# Side-chain substitutions in a nanobody against a PTS EIIA domain

The starting design was a 125-residue nanobody, modelled against a PTS EIIA type-2 domain-containing protein from Spirochaetota.

Target sequence: MGTLARMVRQECVLLDVDVSAKAEILSCLIQSLYDAGYLSDTELLRRDIMAREAQASTNIGYGCAVPHAHSAALDKSLLAIARLAHPLEADTPDGQPVNLVFLLAGPRDSAGLHLKLLSKLVRLLHDADLRQALLSAADSQAICHLLLEKDT

Starting nanobody: QVQLVESGGGSVQAGGSLRLSCAASGKTFLFRAMGWFRQAPGKEREGVAALNVKDGSTYYADSVKGRFTVSLDNAKNTVYLQMNSLKPEDTALYYCAAALLYEDTVLNEDVYQYWGQGTQVTVSA

Predicted complex (target, then binder):
Amino acid sequence: MGTLARMVRQECVLLDVDVSAKAEILSCLIQSLYDAGYLSDTELLRRDIMAREAQASTNIGYGCAVPHAHSAALDKSLLAIARLAHPLEADTPDGQPVNLVFLLAGPRDSAGLHLKLLSKLVRLLHDADLRQALLSAADSQAICHLLLEKDT
Amino acid sequence: QVQLVESGGGSVQAGGSLRLSCAASGKTFLFRAMGWFRQAPGKEREGVAALNVKDGSTYYADSVKGRFTVSLDNAKNTVYLQMNSLKPEDTALYYCAAALLYEDTVLNEDVYQYWGQGTQVTVSA
């Protein structure tokens, strides 16, 4: 199994991201996808994410945000992850600041898969043990391994 | 733990009315959408009605538009489905569902993370 874990790329799992705004976090994640060769147009993906964000917040509580979009800038669905060096204050359902950001992006013709991946991600992030393990993970490989273990 | 408990199902003659209730408990402040789905024997589960918890917008399947009304009582954490002018084809097991993110495909069951066990509605010709 492990459909969600297959979407994550270790080089797009960023630790100790030290920025002060959500837009900067998204820029880091988008850049990581570009640098890894998965993304051809950074501005197109940014616009698609911002358009989705404008419809409704993707802050889900428990210190997590799940920005997501369909974009022609990608030819497959991918998950990029940022763990923040400092929690970001944001309007969240439970008043907690954000410390983990999960960017899920995929092509427009994969809408059904994208929705299933997003729903699974959101469900997994309600697991307090998983969240604590992600925050404590020593490196990006450990984060990828944790997702593989929980994605059953 | 989040729980959704449906009630109000039963048997009714065609043309009648029923009101379904779904009492939500647990971390309900996290919900961004709630909805009703139904599954008739031998058919796939389909979205019936849903609402955006933040702004109160409501959405309906074409087959029930004008006959069904979804509403939310925030004080009781309860979502309702008022079903009027019921038809035999409305016979189904009705499920309540809740989602942690609002998506514009709000009648697609894949949006929802939490589900009740369902309440049966039977409409006699």
């Amino acid at each position: 199994m492990g459909t969600l874990a297959r979407m994550v790329r270790q080089e797009c799992v960023l630790l100790d991201v030290d920025v002060s705004a959500k837009a900067e976090i998204l820029s880091c994640l988008i850049q990581s996808l570009y640098d890894a060769g998965y993304l051809s147009d950074t501005e197109l993906l940014r616009r698609d994410i911002m358009a989705r964000e404008a419809q409704a917040s993707t802050n889900i509580g428990y210190g997590c945000a799940v920005p997501h979009a369909h974009s022609a800038a990608l030819d497959k669905s991918l998950l990029a992850i940022a763990r923040l060096a400092h929690p970001l204050e944001a309007d969240t359902p439970d008043g907690q600041p954000v410390n983990l950001v999960f960017l899920l992006a995929g092509p427009r013709d994969s809408a059904g898969l994208h929705l299933k991946l997003l729903s699974k991600l959101v469900r997994l992030l309600h697991d307090a043990d998983l969240r604590q393990a992600l925050l404590s993970a020593a490196d990006s490989q450990a984060i990828c391994h944790l997702l593989l273990e929980k994605d059953t | 733990q989040v729980q959704l408990v449906e009630s109000g199902g039963g048997s009714v003659q065609a043309g009648g009315s029923l009101r379904l209730s779904c009492a939500a408990s647990g971390k309900t402040f996290l919900f961004r959408a709630m909805g009703w789905f139904r599954q008739a024997p031998g058919k796939e589960r389909e979205g019936v009605a849903a609402l955006n918890v933040k702004d109160g917008s409501t959405y309906y399947a074409d087959s029930v538009k004008g006959r069904f009304t979804v509403s939310l009582d925030n004080a009781k954490n309860t979502v309702y489905l008022q079903m009027n002018s019921l038809k035999p084809e409305d016979t189904a097991l009705y499920y309540c569902a809740a989602a942690l993110l609002y998506e514009d495909t709000v009648l697609n069951e894949d949006v929802y993370q939490y589900w009740g066990q369902g309440t049966q509605v039977t409409v006699s010709a």

All structures and binding effects were computed, and none was measured. Numbering runs sequentially along each chain, without an antibody scheme. Target residues are labelled as such, and all others are the nanobody's.

CDR3 supplied most of the interface. Leu101 lay against a largely nonpolar patch formed by target Thr58, Ile60, Val66, Leu118 and Val122, and Glu103 formed a salt bridge with target Arg52. Residues between 108 and 114 followed the target helix from Leu115 to His126, while CDR1 rested on target loop residues Tyr62, Pro93 and Asp94. Each design was built from and compared with the reference, the best design up to that point.

## 1. Position 110

With threonine in place of Asp110, the nanobody was predicted to perform worse than the reference. Threonine kept the packing on target Leu115 and Lys116 and the backbone hydrogen bond to target Ser119. Being uncharged, it gave up the salt bridge to that lysine, and Asn108 also left target Leu115.

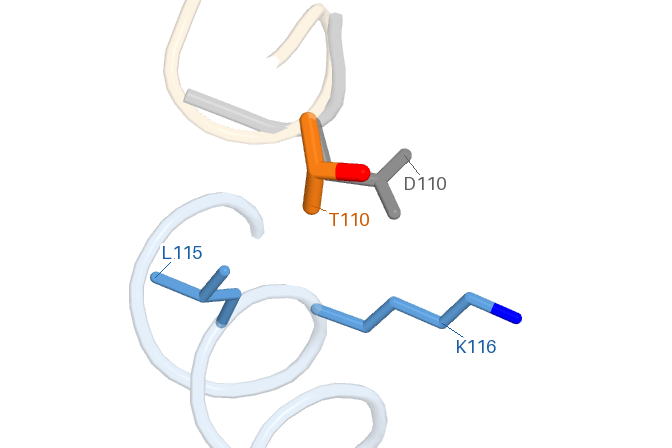
Threonine in place of Asp110 near target Leu115 and Lys116, with the old side chain gray, the new one orange and the target's residues blue. Here and below, any dashes link polar atoms that lie close in one sampled model; a bond that most other predictions lack is treated as absent in the text.

## 2. Position 103

The design carrying proline in place of Glu103 showed a large loss of predicted affinity. Glutamate had paired with target Arg52 and hydrogen-bonded to target His68. Proline's side chain can do neither and also restricts the backbone. The variant could not be placed reliably, leaving the cause uncertain.

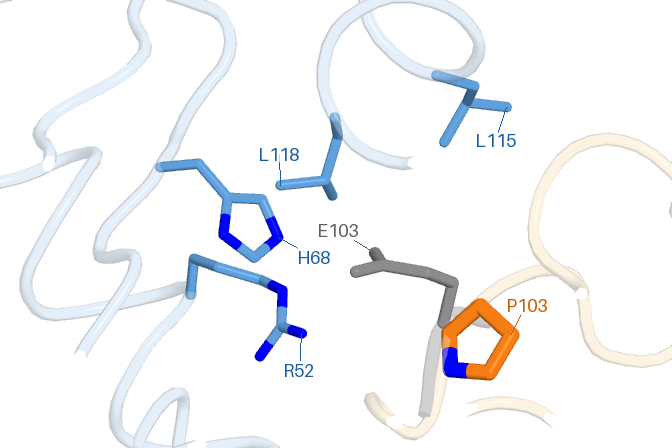
Proline in place of Glu103, with target Arg52, His68, Leu115 and Leu118.

## 3. Position 113

Tyrosine in place of Gln113 was highly detrimental to modelled binding. Glutamine had hydrogen-bonded to target Ser119 and lain against target Val122 and Arg123. A rigid ring may have fitted poorly against this helix, although no dependable binding geometry emerged.

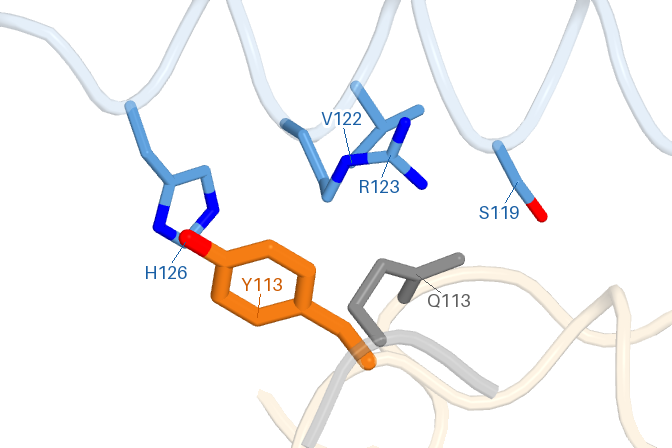
Tyrosine in place of Gln113, with target Ser119, Val122, Arg123 and His126.

## 4. Position 114

For leucine in place of Tyr114, computed affinity was higher than the reference's. The hydrogen bond to target His126 disappeared and leucine made no lasting contact, so the interface did not explain the gain. This design became the reference.

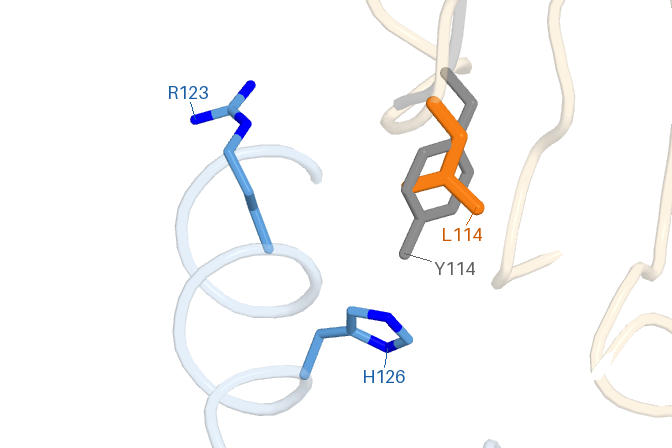
Leucine in place of Tyr114, with target Arg123 and His126.

## 5. Position 110

Once threonine was introduced in place of Asp110, now alongside Leu114, the nanobody was predicted to bind about as tightly as before. The salt bridge to target Lys116 and the Asn108 contact were lost as in design 1, suggesting that their value was limited or depended on context. Asp110 was retained.

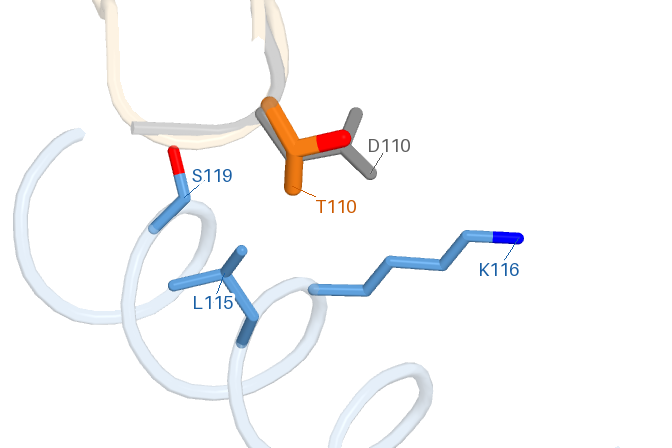
Threonine in place of Asp110, with target Leu115, Lys116 and Ser119.

## 6. Positions 102, 110 and 112

With leucine in place of Tyr102, asparagine in place of Asp110 and phenylalanine in place of Tyr112, predicted binding was worse than the reference's. Leu102 kept the backbone hydrogen bond to target Arg52 but lost the ring's packing on target Ala56. Neutral Asn110 lacked the salt bridge, and residue 112 only grazed target Ser119 in either form. The cost could not be assigned to one substitution.

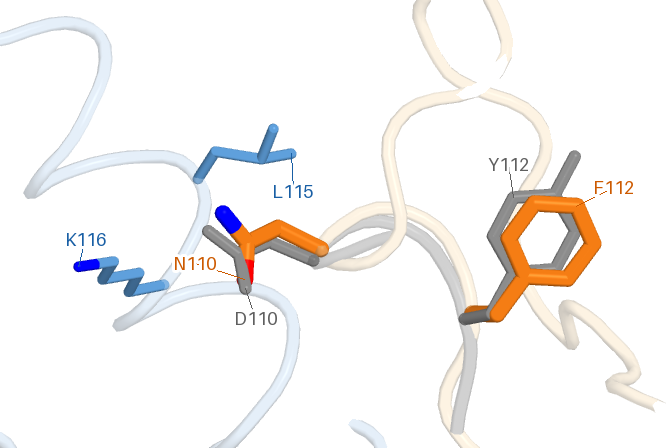
Asparagine in place of Asp110 and phenylalanine in place of Tyr112, with target Leu115 and Lys116.

## 7. Positions 100, 102 and 114

The design carrying glutamine in place of Leu100, phenylalanine in place of Tyr102 and tryptophan in place of Leu114 gained predicted affinity. Like leucine, Gln100 packed on target Val122, but its amide added hydrogen bonds to target His126 and the backbone of target Ile60. Phe102 preserved tyrosine's contacts, and both Trp114 and Gln113 now packed on target His126.

Packing was lost between Lys27 and target Tyr62, Leu30 and target Asp94, and Leu101 and target Val122. The new contacts plausibly outweighed these losses, and all three substitutions entered the reference together.

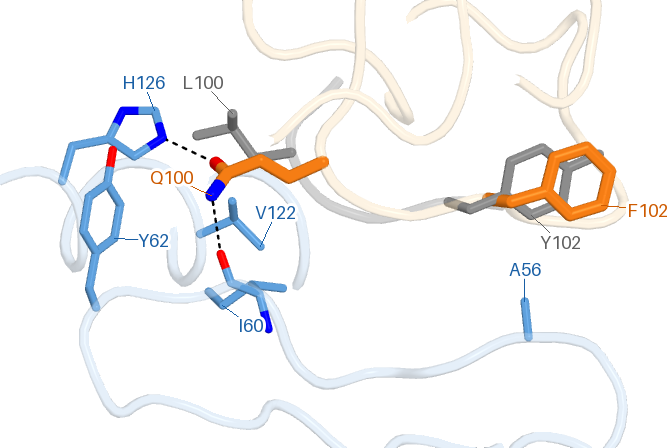
Glutamine in place of Leu100 and phenylalanine in place of Tyr102, with target Ala56, Ile60, Tyr62, Val122 and His126.

## 8. Positions 101, 105 and 114

Together, tryptophan in place of Leu101, methionine in place of Thr105 and serine in place of Trp114 were strongly detrimental to computed binding. Trp101 left target Thr58, Ile60, Val66 and His68 and lay along target Leu118, Ser119 and Val122, as though too large for leucine's site. Ser114 did not reach target His126. Met105 packed on target Ala111 and Leu115, apparently without compensating.

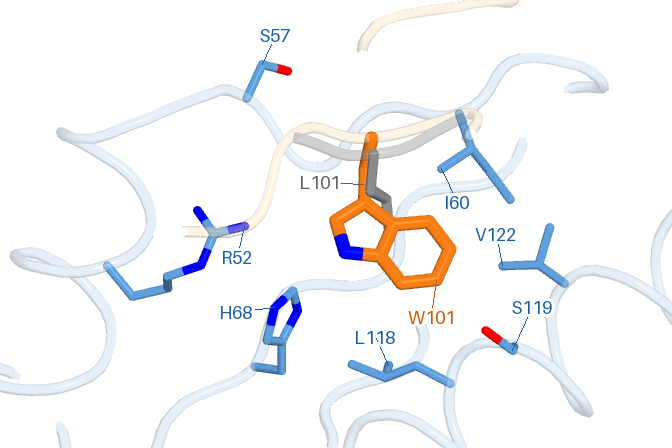
Tryptophan in place of Leu101, with target Arg52, Ser57, Ile60, His68, Leu118, Ser119 and Val122.

## 9. Positions 29, 30 and 101

For leucine in place of Phe29, isoleucine in place of Leu30 and phenylalanine in place of Leu101, predicted affinity was far lower. Leu29 lost target Asp94 and merely brushed target Pro93, while Ile30 kept leucine's contacts. Phe101 shifted onto the target helix much as tryptophan had, and Glu103 stopped packing on target His68. Aromatic bulk at 101 was again a suspect, though not tested alone.

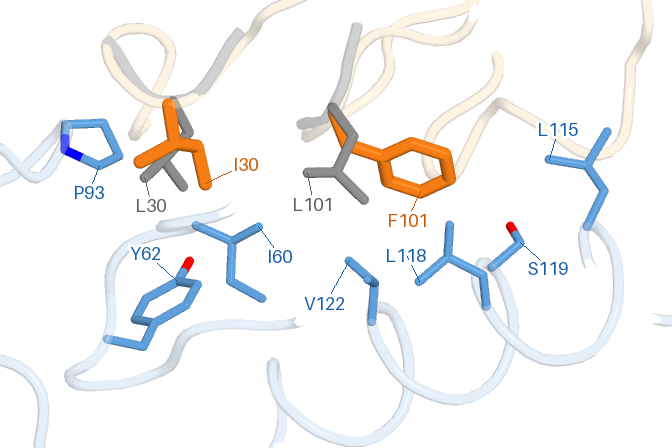
Phenylalanine in place of Leu101 and isoleucine in place of Leu30, with target Ile60, Tyr62, Pro93, Leu115, Leu118, Ser119 and Val122.

## 10. Positions 32, 102 and 113

Once tyrosine was put in place of both Arg32 and Phe102, and aspartate in place of Gln113, the nanobody became a much weaker predicted binder, with no trustworthy docked position. Tyr102 had been tolerated earlier, so suspicion fell on the other two. Arg32 had packed on target Pro93, and Gln113 on target Val122 and His126, a surface that a short, charged side chain might suit poorly.

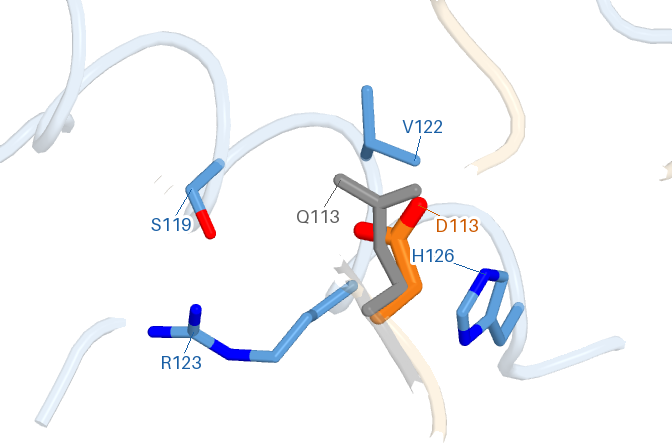
Aspartate in place of Gln113, with target Ser119, Val122, Arg123 and His126.

## 11. Position 100

With tyrosine in place of Gln100, the design performed worse than the reference in the model. Tyrosine still packed on target Val122 and hydrogen-bonded to target His126, but missed the backbone of target Ile60. Neighbouring contacts also shifted, with Leu101 leaving target His68. Glutamine's flexible amide appeared better suited to linking the target's loop and helix.

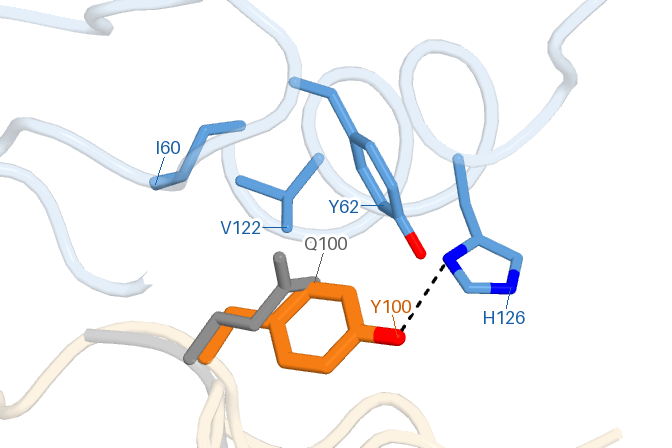
Tyrosine in place of Gln100, with target Ile60, Tyr62, Val122 and His126.

## 12. Positions 29, 101 and 110

The design carrying tyrosine in place of Phe29, asparagine in place of Leu101 and tyrosine in place of Asp110 lost much of its predicted affinity. Its placement was too uncertain to assign contacts. A polar amide on leucine's nonpolar patch was a plausible cause, but either new tyrosine could have contributed.

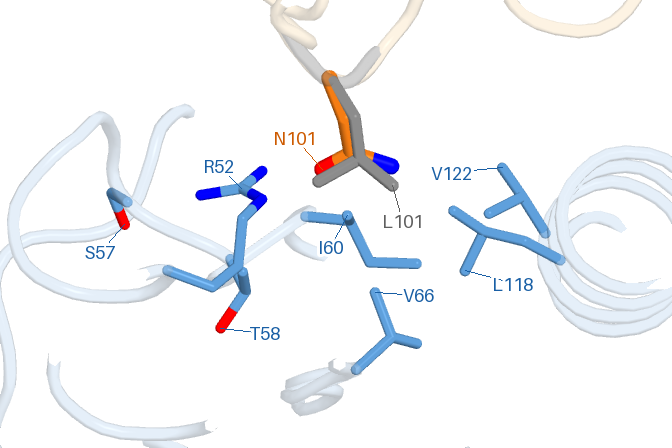
Asparagine in place of Leu101, laid onto the earlier design's pose, with target Arg52, Ser57, Thr58, Ile60, Val66, Leu118 and Val122.

## 13. Position 30

Asparagine in place of Leu30 was detrimental to predicted binding. It stayed on target Pro93 but traded packing on target Tyr62 for hydrogen bonds to that residue and the backbone of target Ile60. Asp110 also lost its backbone bond to target Ser119. Polar groups must shed water to pair, so the new bonds may not have repaid the lost packing.

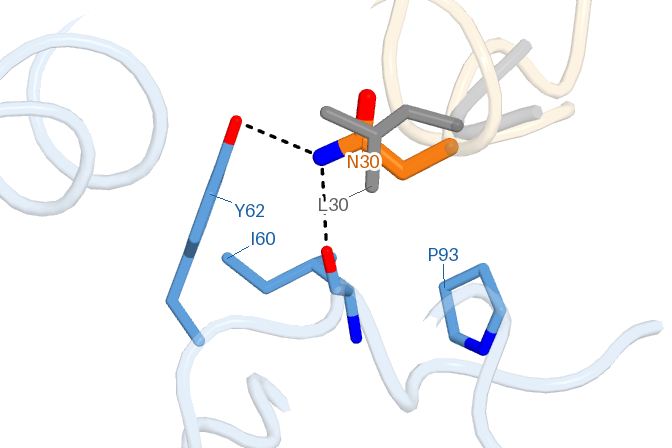
Asparagine in place of Leu30, with target Ile60, Tyr62 and Pro93.

## 14. Position 33

For tyrosine in place of Ala33, computed affinity was far lower. Neither residue made steady contact with the target, yet Arg32 left target Pro93, Leu101 left target His68, and Glu103 lost its salt bridge to target Arg52. Although some new packing appeared, the bulky ring probably disturbed the binding loops from within the nanobody.

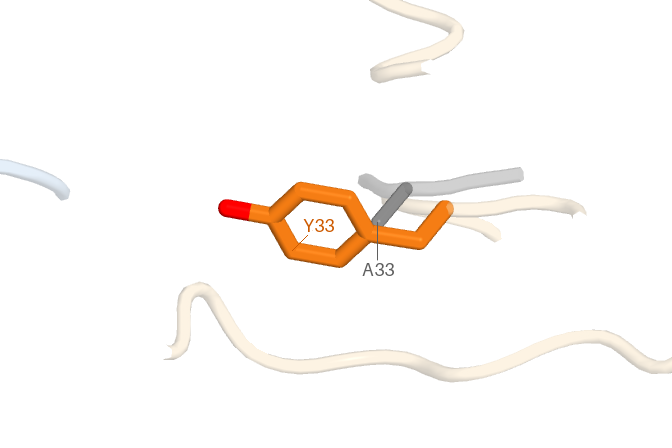
Tyrosine in place of Ala33, with no target residue near enough to be drawn.

## 15. Position 29

Once methionine was introduced in place of Phe29, the nanobody became a tighter predicted binder. Methionine kept the packing on target Asp94 and gave up target Pro93. Its flexibility may have eased the fit, but the contacts alone did not account for the gain. This design became the reference.

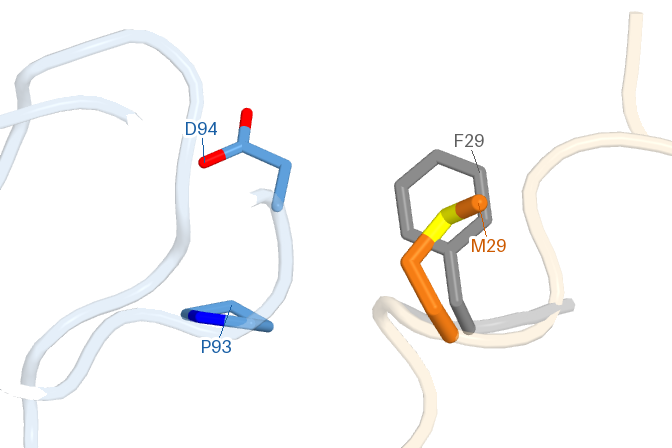
Methionine in place of Phe29, with target Pro93 and Asp94.

## 16. Positions 29, 30 and 100

With phenylalanine in place of both Met29 and Leu30, and leucine in place of Gln100, predicted binding was far worse than the reference's. Phe29 regained target Pro93, and Phe30 spread onto target Ile60, Gly61 and Asp94. Leu100, however, retained only target Val122 and lacked glutamine's hydrogen bonds. Broader CDR1 packing thus brought no net benefit in this combination.

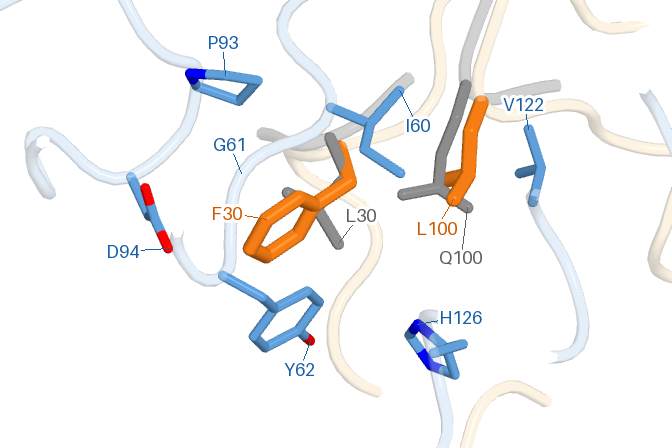
Phenylalanine in place of Leu30 and leucine in place of Gln100, with target Ile60, Gly61, Tyr62, Pro93, Asp94, Val122 and His126.

## 17. Position 110

The design carrying threonine in place of Asp110 showed essentially no change in predicted affinity. Packing on target Lys116 replaced the salt bridge, while the contacts with target Leu115 and Ser119 persisted. As in design 5, the charge seemed dispensable, but removing it offered no advantage and Asp110 stayed.

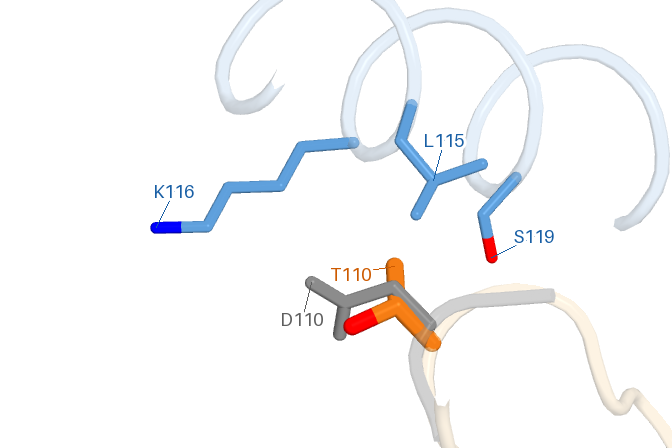
Threonine in place of Asp110, with target Leu115, Lys116 and Ser119.

## The resulting nanobody

Design 15 was the best overall, with a confidently modelled interface and far better predicted binding than the start. It carried Met29, Gln100, Phe102 and Trp114.

Final sequence: QVQLVESGGGSVQAGGSLRLSCAASGKTMLFRAMGWFRQAPGKEREGVAALNVKDGSTYYADSVKGRFTVSLDNAKNTVYLQMNSLKPEDTALYYCAAAQLFEDTVLNEDVYQWWGQGTQVTVSA

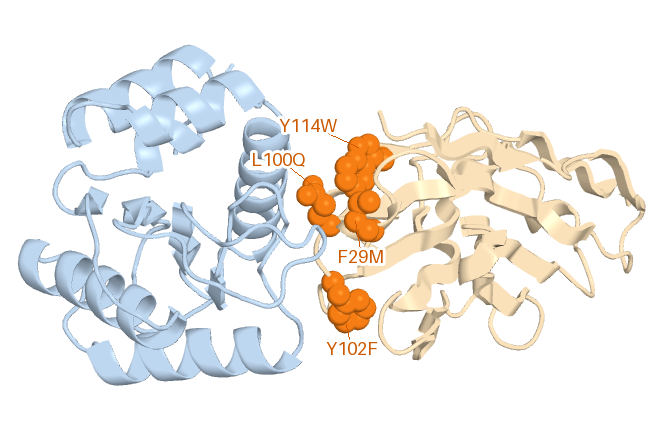
The whole final complex, with the target pale blue, the nanobody pale orange and the side chains that differ from the start as orange spheres.

## What the predictions favored

CDR3 carried the interface. The predictions favored glutamine at 100, linking target Ile60 and His126, and glutamate at 103, facing target Arg52 and His68. Between them, they favored a medium-sized aliphatic residue at 101 on the nonpolar patch and an aromatic ring at 102 over target Ala56, though neither position was varied alone. Along the target helix, the best design used Gln113 and Trp114 to cover His126, while the charge at 110 mattered only inconsistently. In CDR1, flexible methionine was preferred at 29 and nonpolar leucine at 30.

The clearest substitutions to avoid were proline at 103 and tyrosine at 33 or 113, followed by tyrosine at 100 and asparagine at 30. Aromatic or polar residues at 101 appeared only in combinations with far weaker predicted binding. Extra bulk or hydrogen bonding was not enough in itself: the predictions favored side chains that fitted their own site while leaving the central CDR3 contacts largely intact.